# A nanobody on an exposed methionine: what the predicted interface rewards

## Met42 and its neighbours

The most distinctive feature of this site is a methionine, Met42, on a helix of the target. In the starting model, four nanobody side chains rest against it: Leu32, Phe33, Tyr52 and Phe98. Next to it on the target is Arg41, which forms a salt bridge with the binder's Glu50 and lies against its Tyr58. Further along, target residues Ile59, Val60, Ser71 and Asn81 receive the binder's Leu100, while acidic Asp63 and Asp64 lie near its Asn30.

The target is an unannotated protein from a freshwater metagenome, and the sequence may be only one domain of it. The binder is a nanobody, numbered here sequentially along its chain rather than by an antibody scheme. No experiment has tested any of these effects: structures and outcomes alike are model-based predictions.

Target sequence: MAPVQVRGIPVAEAFEPYLLDLVKKFKKAGIRADIDTSDDRMQKKIRNAQLEKIPYMMIVGEDDQKAGTVSFRYRNGDQKNGINVDQAIEEILLAIKNRTQI

Starting nanobody: QVQLVESGGGLAKPGGSLRLSCVATGTLHNVLFMGWYRQAPGKDRELVAEIYSDGKIYYADSVKGRFTISRDDAKNAVYLQMSDLKSEDTAVYYCNIFSLASRSGSGPTNQYWGQGTRVTVSS

Modelled complex:
């Protein structure tokens, strides 16, 4: 199990506050989460998270902020966009309980 | 559904200029960045320039000061003004758009790629 399970990947500084709030919600639910606030390009942040074997990369755009949703890139390369935050927490907790590695 | 259509490639002399255009057909939502990549024969595809939704721009060192990226959000278009062209700029140039579209499903990526437009710089 990776030390960090969910990593926030801000594409722009404007999205950092929203991602930080999401990290707090995930932590409160018992999920190990952090955020990559480095000055790197988004694709480099994603590559670094993949090299660290982070199973879930949390990404948001303007539509997500407006709707209160989140998008995820999975370690296997799959993508789910515009997910309800509470639903995302439930799905990730279930995956952690099952201890399934991709 | 969504296609990226590049144009503006062709033959140029060293020191010349070309302007590449890329326009998305169809609807794109939640676009995070747009950019240009290039691939010379026998080499890996490499970044040329990216422009982010907040206006931040990144250039590869090899093109900084010579190339300018810009975008037109109303058209979902991205442009690359190439100046002071060199033979090492010869490559196929690919448009790239990263979007968090509301659609989910097996296999779809957040990235859209054009088919490429050839730029040849020769004396």
């Amino acid at each position: 199990m990776a030390p960090v399970q969910v990593r926030g990947i801000p594409v722009a500084e404007a999205f950092e506050p929203y991602l930080l709030d999401l990290v707090k919600k995930f932590k409160k639910a018992g999920i190990r989460a952090d955020i990559d606030t480095s000055d790197d390009r988004m694709q480099k942040k994603i590559r670094n998270a993949q090299l660290e074997k982070i199973p879930y990369m949390m990404i948001v755009g303007e539509d997500d902020q407006k709707a209160g949703t989140v998008s995820f890139r999975y370690r296997n390369g799959d993508q789910k966009n515009g997910i309800n935050v509470d639903q995302a927490i439930e799905e990730i907790l279930l995956a952690i309980k099952n201890r399934t590695q991709i | 559904q969504v296609q990226l259509v590049e144009s503006g490639g062709g033959l140029a002399k060293p020191g010349g200029s070309l302007r590449l255009s890329c326009v998305a057909t169809g609807t794109l939502h939640n676009v995070l960045f747009m950019g240009w990549y290039r691939q010379a024969p026998g080499k890996d595809r490499e970044l040329v320039a990216e422009i982010y939704s907040d206006g931040k721009i990144y250039y590869a060192d090899s093109v900084k000061g010579r190339f300018t990226i810009s975008r037109d959000d109303a058209k979902n278009a991205v442009y690359l003004q190439m100046s002071d062209l060199k033979s090492e700029d010869t490559a196929v140039y690919y448009c790239n758009i990263f979007s968090l579209a509301s659609r989910s499903g097996s296999g779809p990526t957040n990235q859209y790629w054009g088919q490429g437009t050839r730029v040849t710089v020769s004396s």

Each variant below is compared with the template, meaning the best design so far. A variant replaces the template only when it is predicted to be better.

## CDR1 and CDR2 over Arg41 and Met42

The first variant paired D54P with Y58N, both in CDR2. Predicted binding was strongly reduced. In the template, the binder's Asp54 packed against target Ala12 and Tyr58 lay against target Arg41. The variant's complex was not modelled confidently, so its new contacts cannot be read. Asparagine has no aromatic ring to cover the arginine, which may have contributed, but the two mutations were not separated.

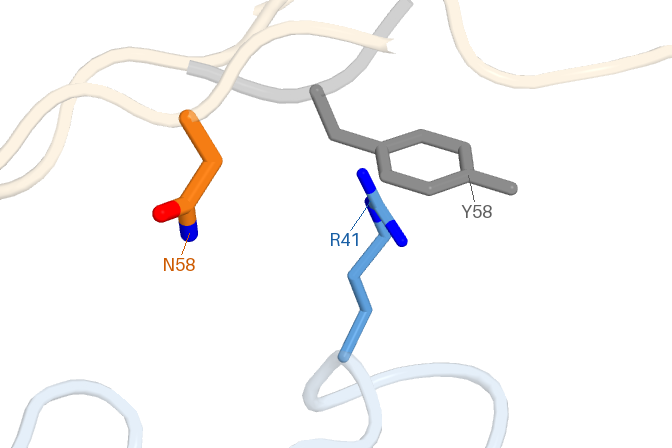
Close-up of Y58N with target residue Arg41; the old side chain is gray, the new one orange and the target blue. Only one of the repeated predictions is pictured each time, with dashes for its possible hydrogen bonds; some don't hold up in repeat predictions, and the text doesn't count them.

L32N, a single mutation in CDR1, was predicted to be deleterious. The binder's Leu32 had packed against target Val11 and Met42, two hydrophobic side chains. The likely reason is polarity: asparagine is a poor partner for such a greasy surface. The model of the variant was too uncertain to show where Asn32 would go.

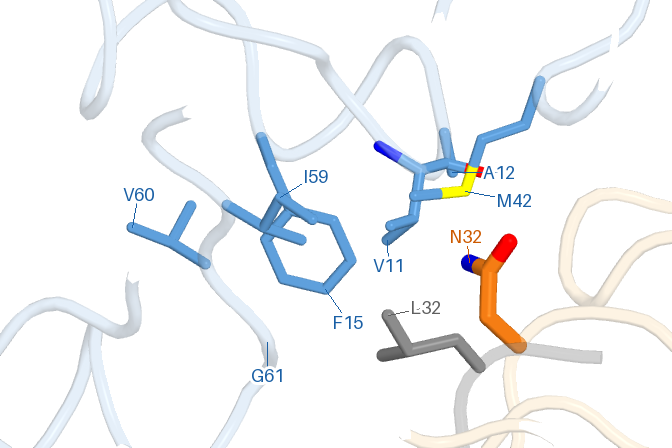
Close-up of L32N with target residues Val11, Ala12, Phe15, Met42, Ile59, Val60 and Gly61.

Y52K changed CDR2 alone, and it badly underperformed the template in silico. Tyr52 of the binder did two jobs: it packed on target Val11 and Met42, and its side chain hydrogen-bonded to the backbone of Met42. Lysine brings a positive charge and no ring, and this probably suits the hydrophobic pair poorly, with target Arg41 also close by. Again, no reliable placement emerged for the new side chain.

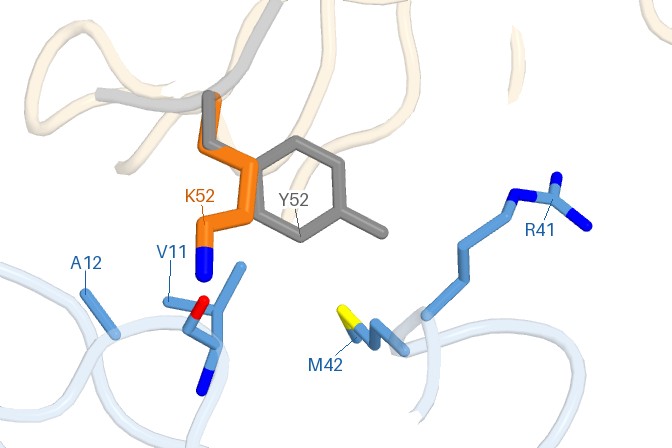
Close-up of Y52K, laid onto the earlier design's pose, with target residues Val11, Ala12, Arg41 and Met42.

## Leu100 and the Ile59–Asn81 surface

The next variant combined Y58W in CDR2 with L100T in CDR3. The modelled interface deteriorated. Tyr58 had covered target Arg41, and Leu100 had packed on target Ile59, Val60, Ser71 and Asn81. Threonine is smaller and more polar than leucine, so it may have filled this second site less well. Tryptophan keeps an aromatic ring at position 58, but its own effect cannot be isolated here, and the pose was uncertain.

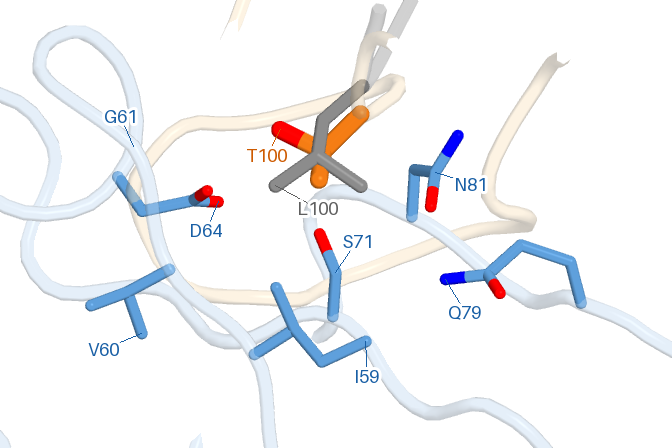
Close-up of L100T, laid onto the earlier design's pose, with target residues Ile59, Val60, Gly61, Asp64, Ser71, Gln79 and Asn81.

L100I was then tried with N110Y, also in CDR3, and predicted binding fell sharply. The template's Asn110 hydrogen-bonded to target Gln79 and Asn81 and packed on Gln79, beside the patch held by Leu100. Tyrosine is much bulkier than asparagine and lacks its amide, a plausible source of trouble. L100I may have contributed too, and without a confident model the shares cannot be divided.

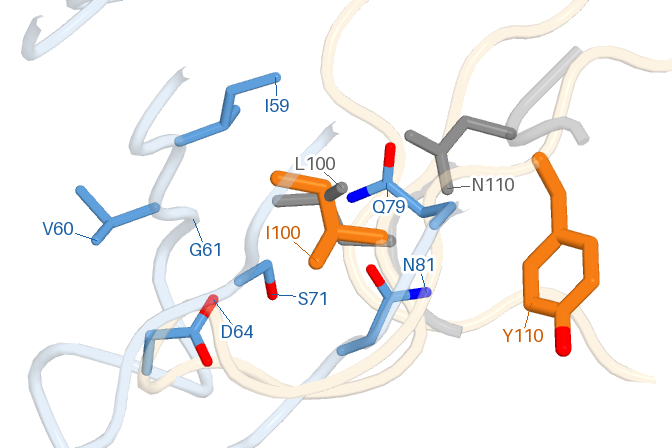
Close-up of L100I and N110Y, laid onto the earlier design's pose, with target residues Ile59, Val60, Gly61, Asp64, Ser71, Gln79 and Asn81.

D54N and F98T came together, one in CDR2 and one in CDR3. The pair was predicted to be strongly deleterious. Asp54 had touched target Ala12, whereas Phe98 had packed on target Met42. Threonine offers far less hydrophobic surface than phenylalanine, so weaker cover over the methionine is a reasonable inference. The variant's contacts could not be resolved, and D54N was not tested separately.

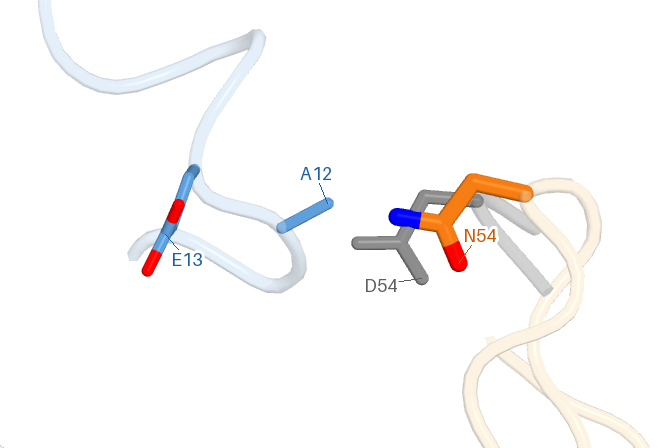
Close-up of D54N, laid onto the earlier design's pose, with target residues Ala12 and Glu13.

A further variant joined L32F in CDR1 to L100I in CDR3; it underperformed in silico. Both replacements stay hydrophobic, so loss of greasy character cannot be the explanation. The shape of the side chains may matter against target Val11 and Met42 at one site, and Ile59, Val60, Ser71 and Asn81 at the other. Which mutation did more harm is unknown, as is the new arrangement of contacts.

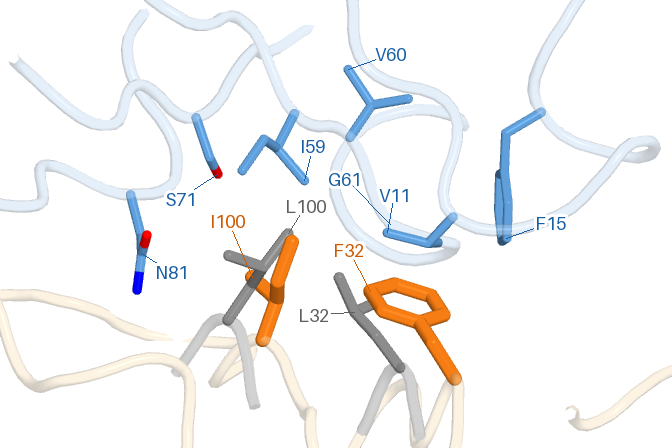
Close-up of L100I and L32F with target residues Val11, Phe15, Ile59, Val60, Gly61, Ser71 and Asn81.

## The rim of CDR2 and the far side of CDR3

S53A in CDR2 was combined with R103P in CDR3, and predicted binding was essentially unchanged. Ser53 had only grazed target Phe15, and Arg103 had only grazed target Asn81. In the variant, Ala53 lay marginally near target Gln43 and Pro103 had no lasting contact with the target. Little was at stake at either position, which may explain the neutral result, although the overall pose also shifted. The template was kept.

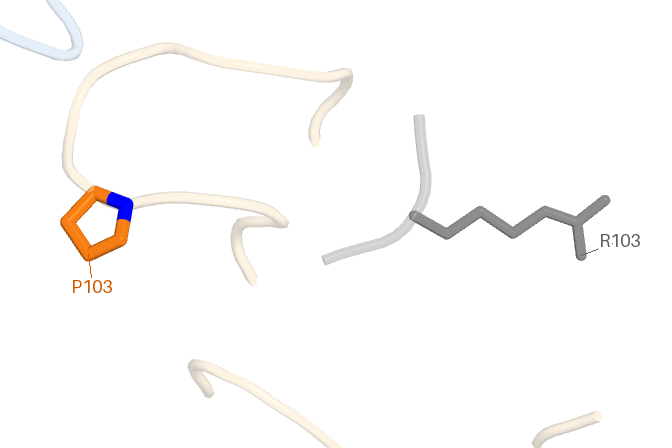
Close-up of R103P, with the old binder laid onto the new pose; no target residue is close enough to be drawn.

S53I was next paired with G107V in CDR3. Predicted binding improved, and this variant became the template. Ser53 and Gly107 had made only marginal contacts, with target Phe15 and Asp78 respectively. Ile53 now packed on target Val11. Val107 packed on target Gln79 and Asn81, and its backbone hydrogen-bonded with that of Gln79. The backbone of the binder's Gly105 also paired with that of target Asn81, while Asn30 lost a hydrogen bond to target Asp64. Added hydrophobic surface at both positions is a likely reason, but the gain belongs to the pair.

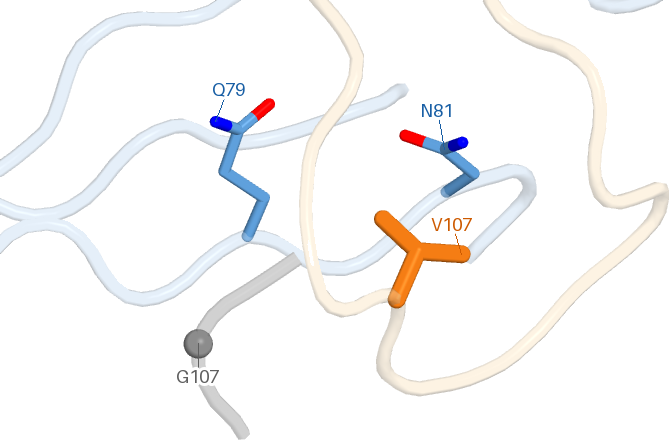
Close-up of G107V, with the old binder laid onto the new pose, with target residues Gln79 and Asn81.

## Back to Leu100, with Met42 and Arg41 revisited

L100K and G105Y were introduced together in CDR3. The variant fell far behind the template in silico. Lys100 did find polar partners: a salt bridge with target Asp64 and a hydrogen bond to target Ser71, alongside packing on Val60 and Ser71. Yet the packing on Ile59 and Asn81 was gone, as were the backbone pairing of residue 105 with target Asn81 and Asn30's contacts with Gly61 and the backbone of Glu62 and Asp63. The new charge apparently did not repay these losses, though the mutations' effects remain entangled.

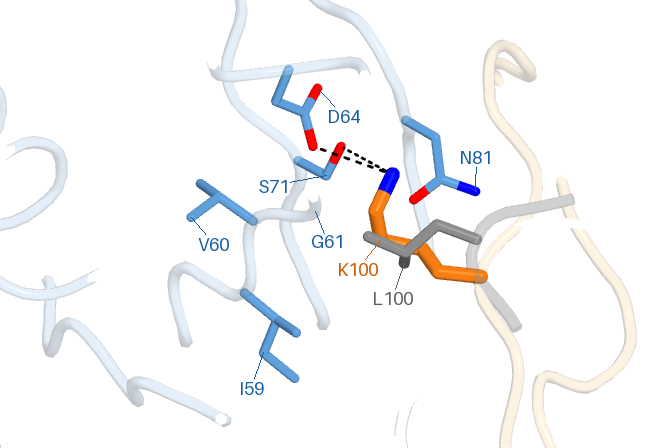
Close-up of L100K with target residues Ile59, Val60, Gly61, Asp64, Ser71 and Asn81.

F98I was tried with R103Q, both in CDR3, and was predicted to be markedly deleterious as a pair. In this template, the binder's Phe98 packed on target Met42 and Ile59, while Arg103 again just brushed Asn81. Isoleucine remains hydrophobic but lacks the broad aromatic ring, which may be what the methionine prefers. The model did not settle on new contacts for either residue.

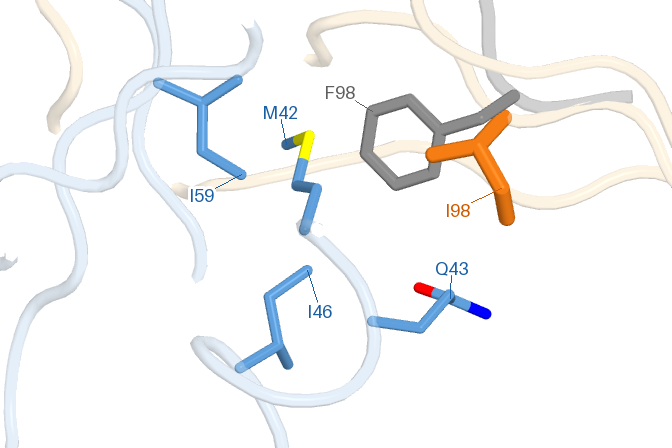
Close-up of F98I, laid onto the earlier design's pose, with target residues Met42, Gln43, Ile46 and Ile59.

The following variant carried E50D and Y52A in CDR2. The modelled interface deteriorated severely. Glu50 had formed the salt bridge with target Arg41; Tyr52 had packed on target Val11, Arg41 and Met42 and hydrogen-bonded to Met42's backbone. Alanine removes both the ring and the hydroxyl of tyrosine, a probable cause of harm. Aspartate keeps the charge on a shorter side chain, and its contribution is unresolved.

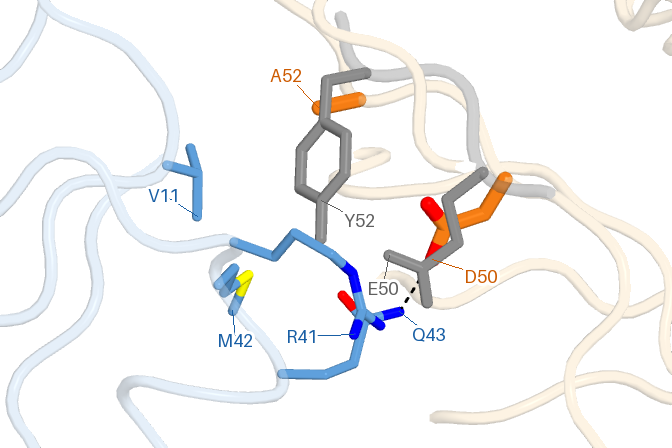
Close-up of Y52A and E50D with target residues Val11, Arg41, Met42 and Gln43.

L100I returned, this time with N110T, and predicted binding was greatly reduced. Here the contacts could be read. Ile100 still packed on target Ile59, Ser71 and Asn81, losing only Val60. Thr110 still packed on target Gln79, but every hydrogen bond residue 110 had made to Gln79 and Asn81 was missing. Threonine lacks asparagine's amide, so weaker polar pairing is a sensible inference, without clearing L100I of blame.

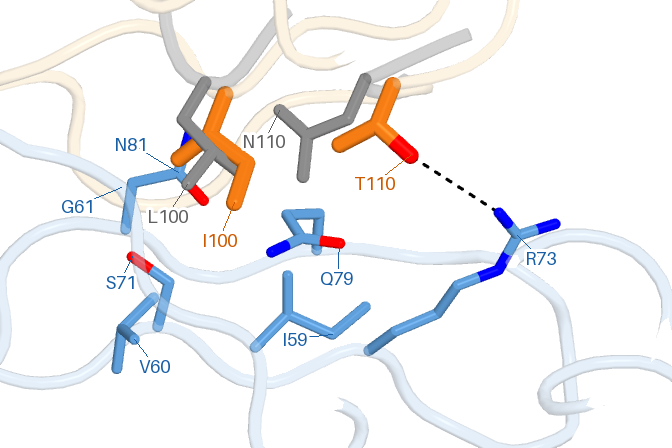
Close-up of L100I and N110T with target residues Ile59, Val60, Gly61, Ser71, Arg73, Gln79 and Asn81.

L100F was combined with V107I, and the result was again a large predicted loss. Leu100 had its usual four target neighbours, and Val107 packed on target Gln79 and Asn81 while its backbone paired with Gln79. Phenylalanine is bulkier than leucine and may not fit in the same space. V107I is a smaller change, but no variant tested it alone, and the new pose was uncertain.

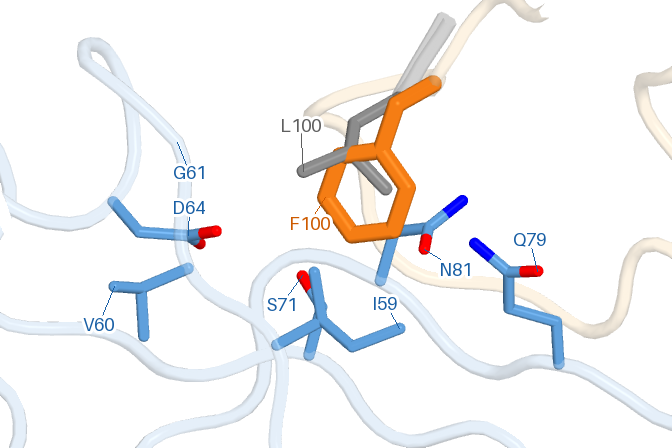
Close-up of L100F with target residues Ile59, Val60, Gly61, Asp64, Ser71, Gln79 and Asn81.

## Polar partners around Gln43 and Asp63

F33Y in CDR1 was joined by S102R in CDR3. This variant outperformed the template in silico and took its place. Tyr33 kept its packing on target Met42 and exchanged packing on target Gln43 for a hydrogen bond to it. Arg102, where serine had made no lasting contact, formed a salt bridge with target Asp63. Tyr58 also gained a hydrogen bond to the backbone of target Asp40, while Tyr52 lost its packing on Arg41. New polar and charged pairing plausibly helped, but the two mutations share the credit.

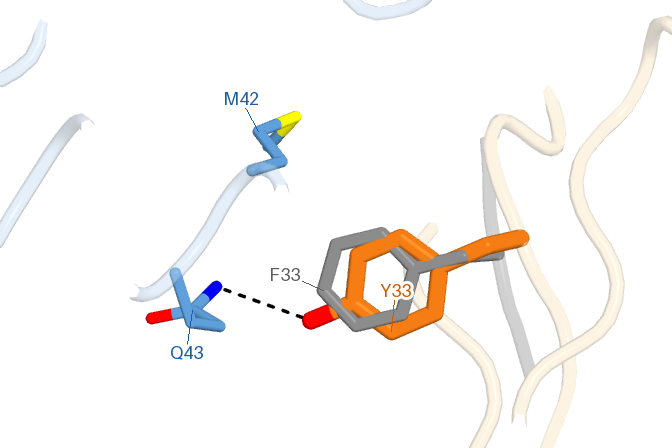
Close-up of F33Y with target residues Met42 and Gln43.

L100W was made alone, and predicted binding dropped sharply. Trp100 packed on target Ile59, Ser71 and Gln79 and gained a hydrogen bond to Ser71, and Asn30 gained one to Asp63. Against that, contacts with Val60 and Asn81 disappeared, as did Val107's backbone pairing with Gln79 and Asn110's hydrogen bond to Asn81. The larger side chain probably disturbed its neighbours.

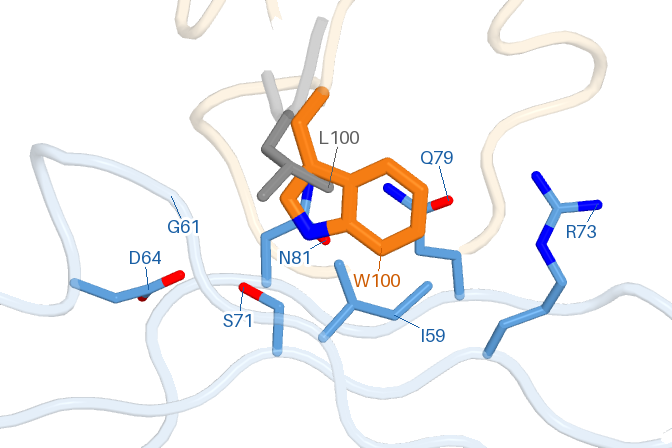
Close-up of L100W with target residues Ile59, Gly61, Asp64, Ser71, Arg73, Gln79 and Asn81.

N30I and Y33N changed CDR1 at two points. Together they were predicted to be highly deleterious. Asn30 had packed on target Gly61 and Asp63, its side chain hydrogen-bonding to the backbone of Glu62 and Asp63; Tyr33 had contacted Met42 and Gln43. Isoleucine cannot make side-chain hydrogen bonds, a likely part of the loss. How much came from Y33N is unclear, since no dependable pose was obtained.

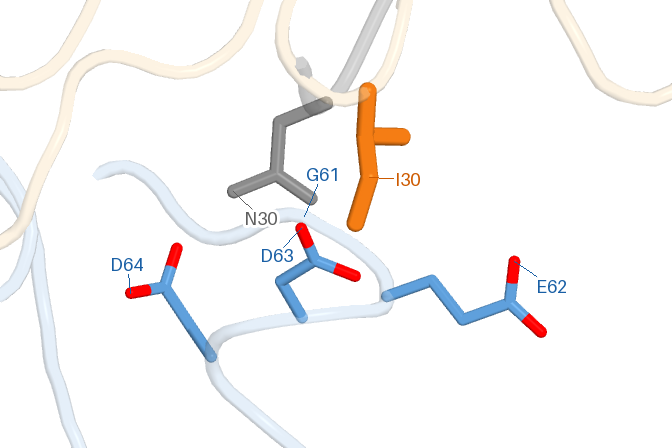
Close-up of N30I, laid onto the earlier design's pose, with target residues Gly61, Glu62, Asp63 and Asp64.

## The Asp78–Lys80 strand

S106I, a single mutation in CDR3, was predicted to be beneficial, and the variant became the template. Ser106 had made only slight contact with target Gln79 and Lys80. Ile106 packed on target Asp78 and Lys80. The larger side chain probably covers more of this strand, including the carbon chain of the lysine. Because nothing else was changed, the predicted gain can be assigned to this mutation.

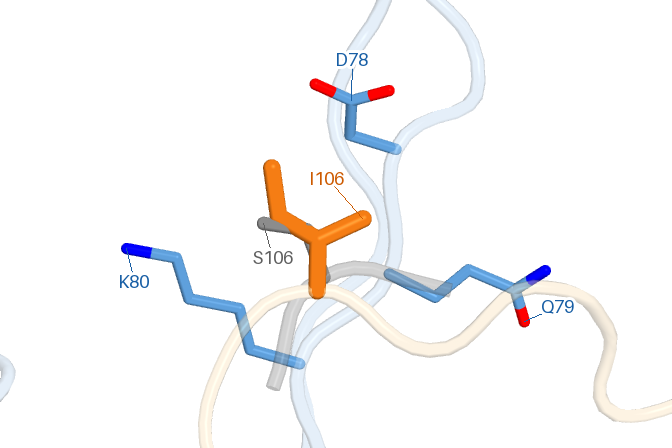
Close-up of S106I with target residues Asp78, Gln79 and Lys80.

T109L, also made alone in CDR3, reduced predicted binding. Thr109 had only skimmed target Gln79, and Leu109 made no lasting contact. Nearby, Val107 lost its packing on target Asn81. The bulkier leucine may have disturbed the neighbouring loop, but contacts this small explain the result only in part.

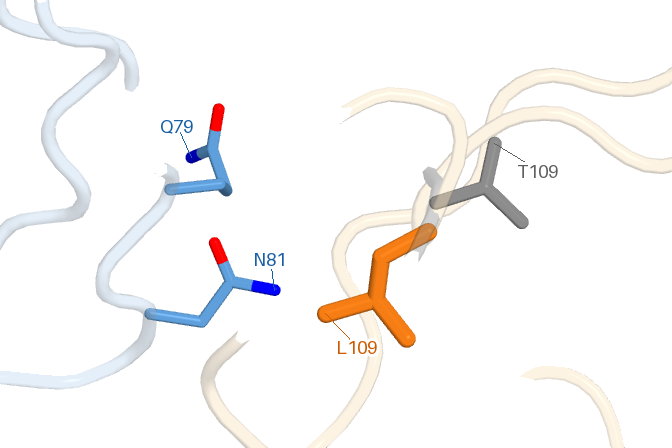
Close-up of T109L with target residues Gln79 and Asn81.

## The complete interface

The best design overall was therefore the S106I variant, which also carries S53I, G107V, F33Y and S102R. It is predicted to bind far better than the starting nanobody, and its modelled interface is confident. In this final model, Ile53 rests on target Phe15 rather than Val11, so its exact partner is less settled than its hydrophobic role.

Final nanobody: QVQLVESGGGLAKPGGSLRLSCVATGTLHNVLYMGWYRQAPGKDRELVAEIYIDGKIYYADSVKGRFTISRDDAKNAVYLQMSDLKSEDTAVYYCNIFSLARRSGIVPTNQYWGQGTRVTVSS

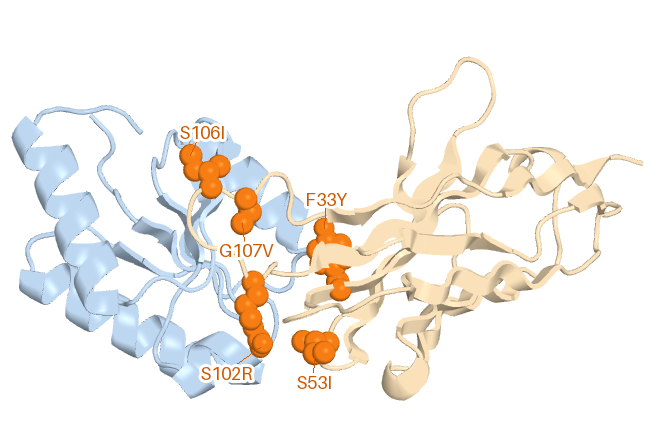
The whole final complex, with the target pale blue, the binder pale orange and the side chains that differ from the start shown as orange spheres.

## What this target wants from a binder

Around target Met42, the predictions favor hydrophobic and aromatic side chains. Position 52 is best left as tyrosine: lysine alone was strongly unfavorable, and alanine failed alongside E50D. Leucine suits position 32, where asparagine alone was worse and phenylalanine did poorly in a pair. Phenylalanine at 98 also looks worth keeping, although threonine and isoleucine were each tested only with a second mutation. Tyrosine at 33 appeared in an improved pair, adding a polar contact with Gln43 while still covering Met42.

Leucine at position 100 is the most heavily tested choice. Tryptophan alone was much worse, and threonine, isoleucine, lysine and phenylalanine all appeared in losing pairs. The surface formed by target Ile59, Val60, Ser71 and Asn81 seems to want a hydrophobic side chain of leucine's particular size and shape. A salt bridge from this position did not rescue the design.

Charge appears more useful at the edges. Arginine at 102 reaches target Asp63, and glutamate at 50 faces target Arg41, though neither was tested in isolation. Lysine at 56 pairs with target Asp39 in the model but was never varied. Asparagine at 30 and 110 supplies hydrogen bonds, and the paired losses there advise caution about replacing it.

Along target residues 78 to 81, modest hydrophobic side chains fit the predictions: isoleucine at 106 helped by itself, and valine at 107 helped together with isoleucine at 53. That is not a license to add grease everywhere, since leucine at 109 was unfavorable alone. The predictions favor filling sparsely used positions at the rim while leaving the Tyr52 and Leu100 contacts intact.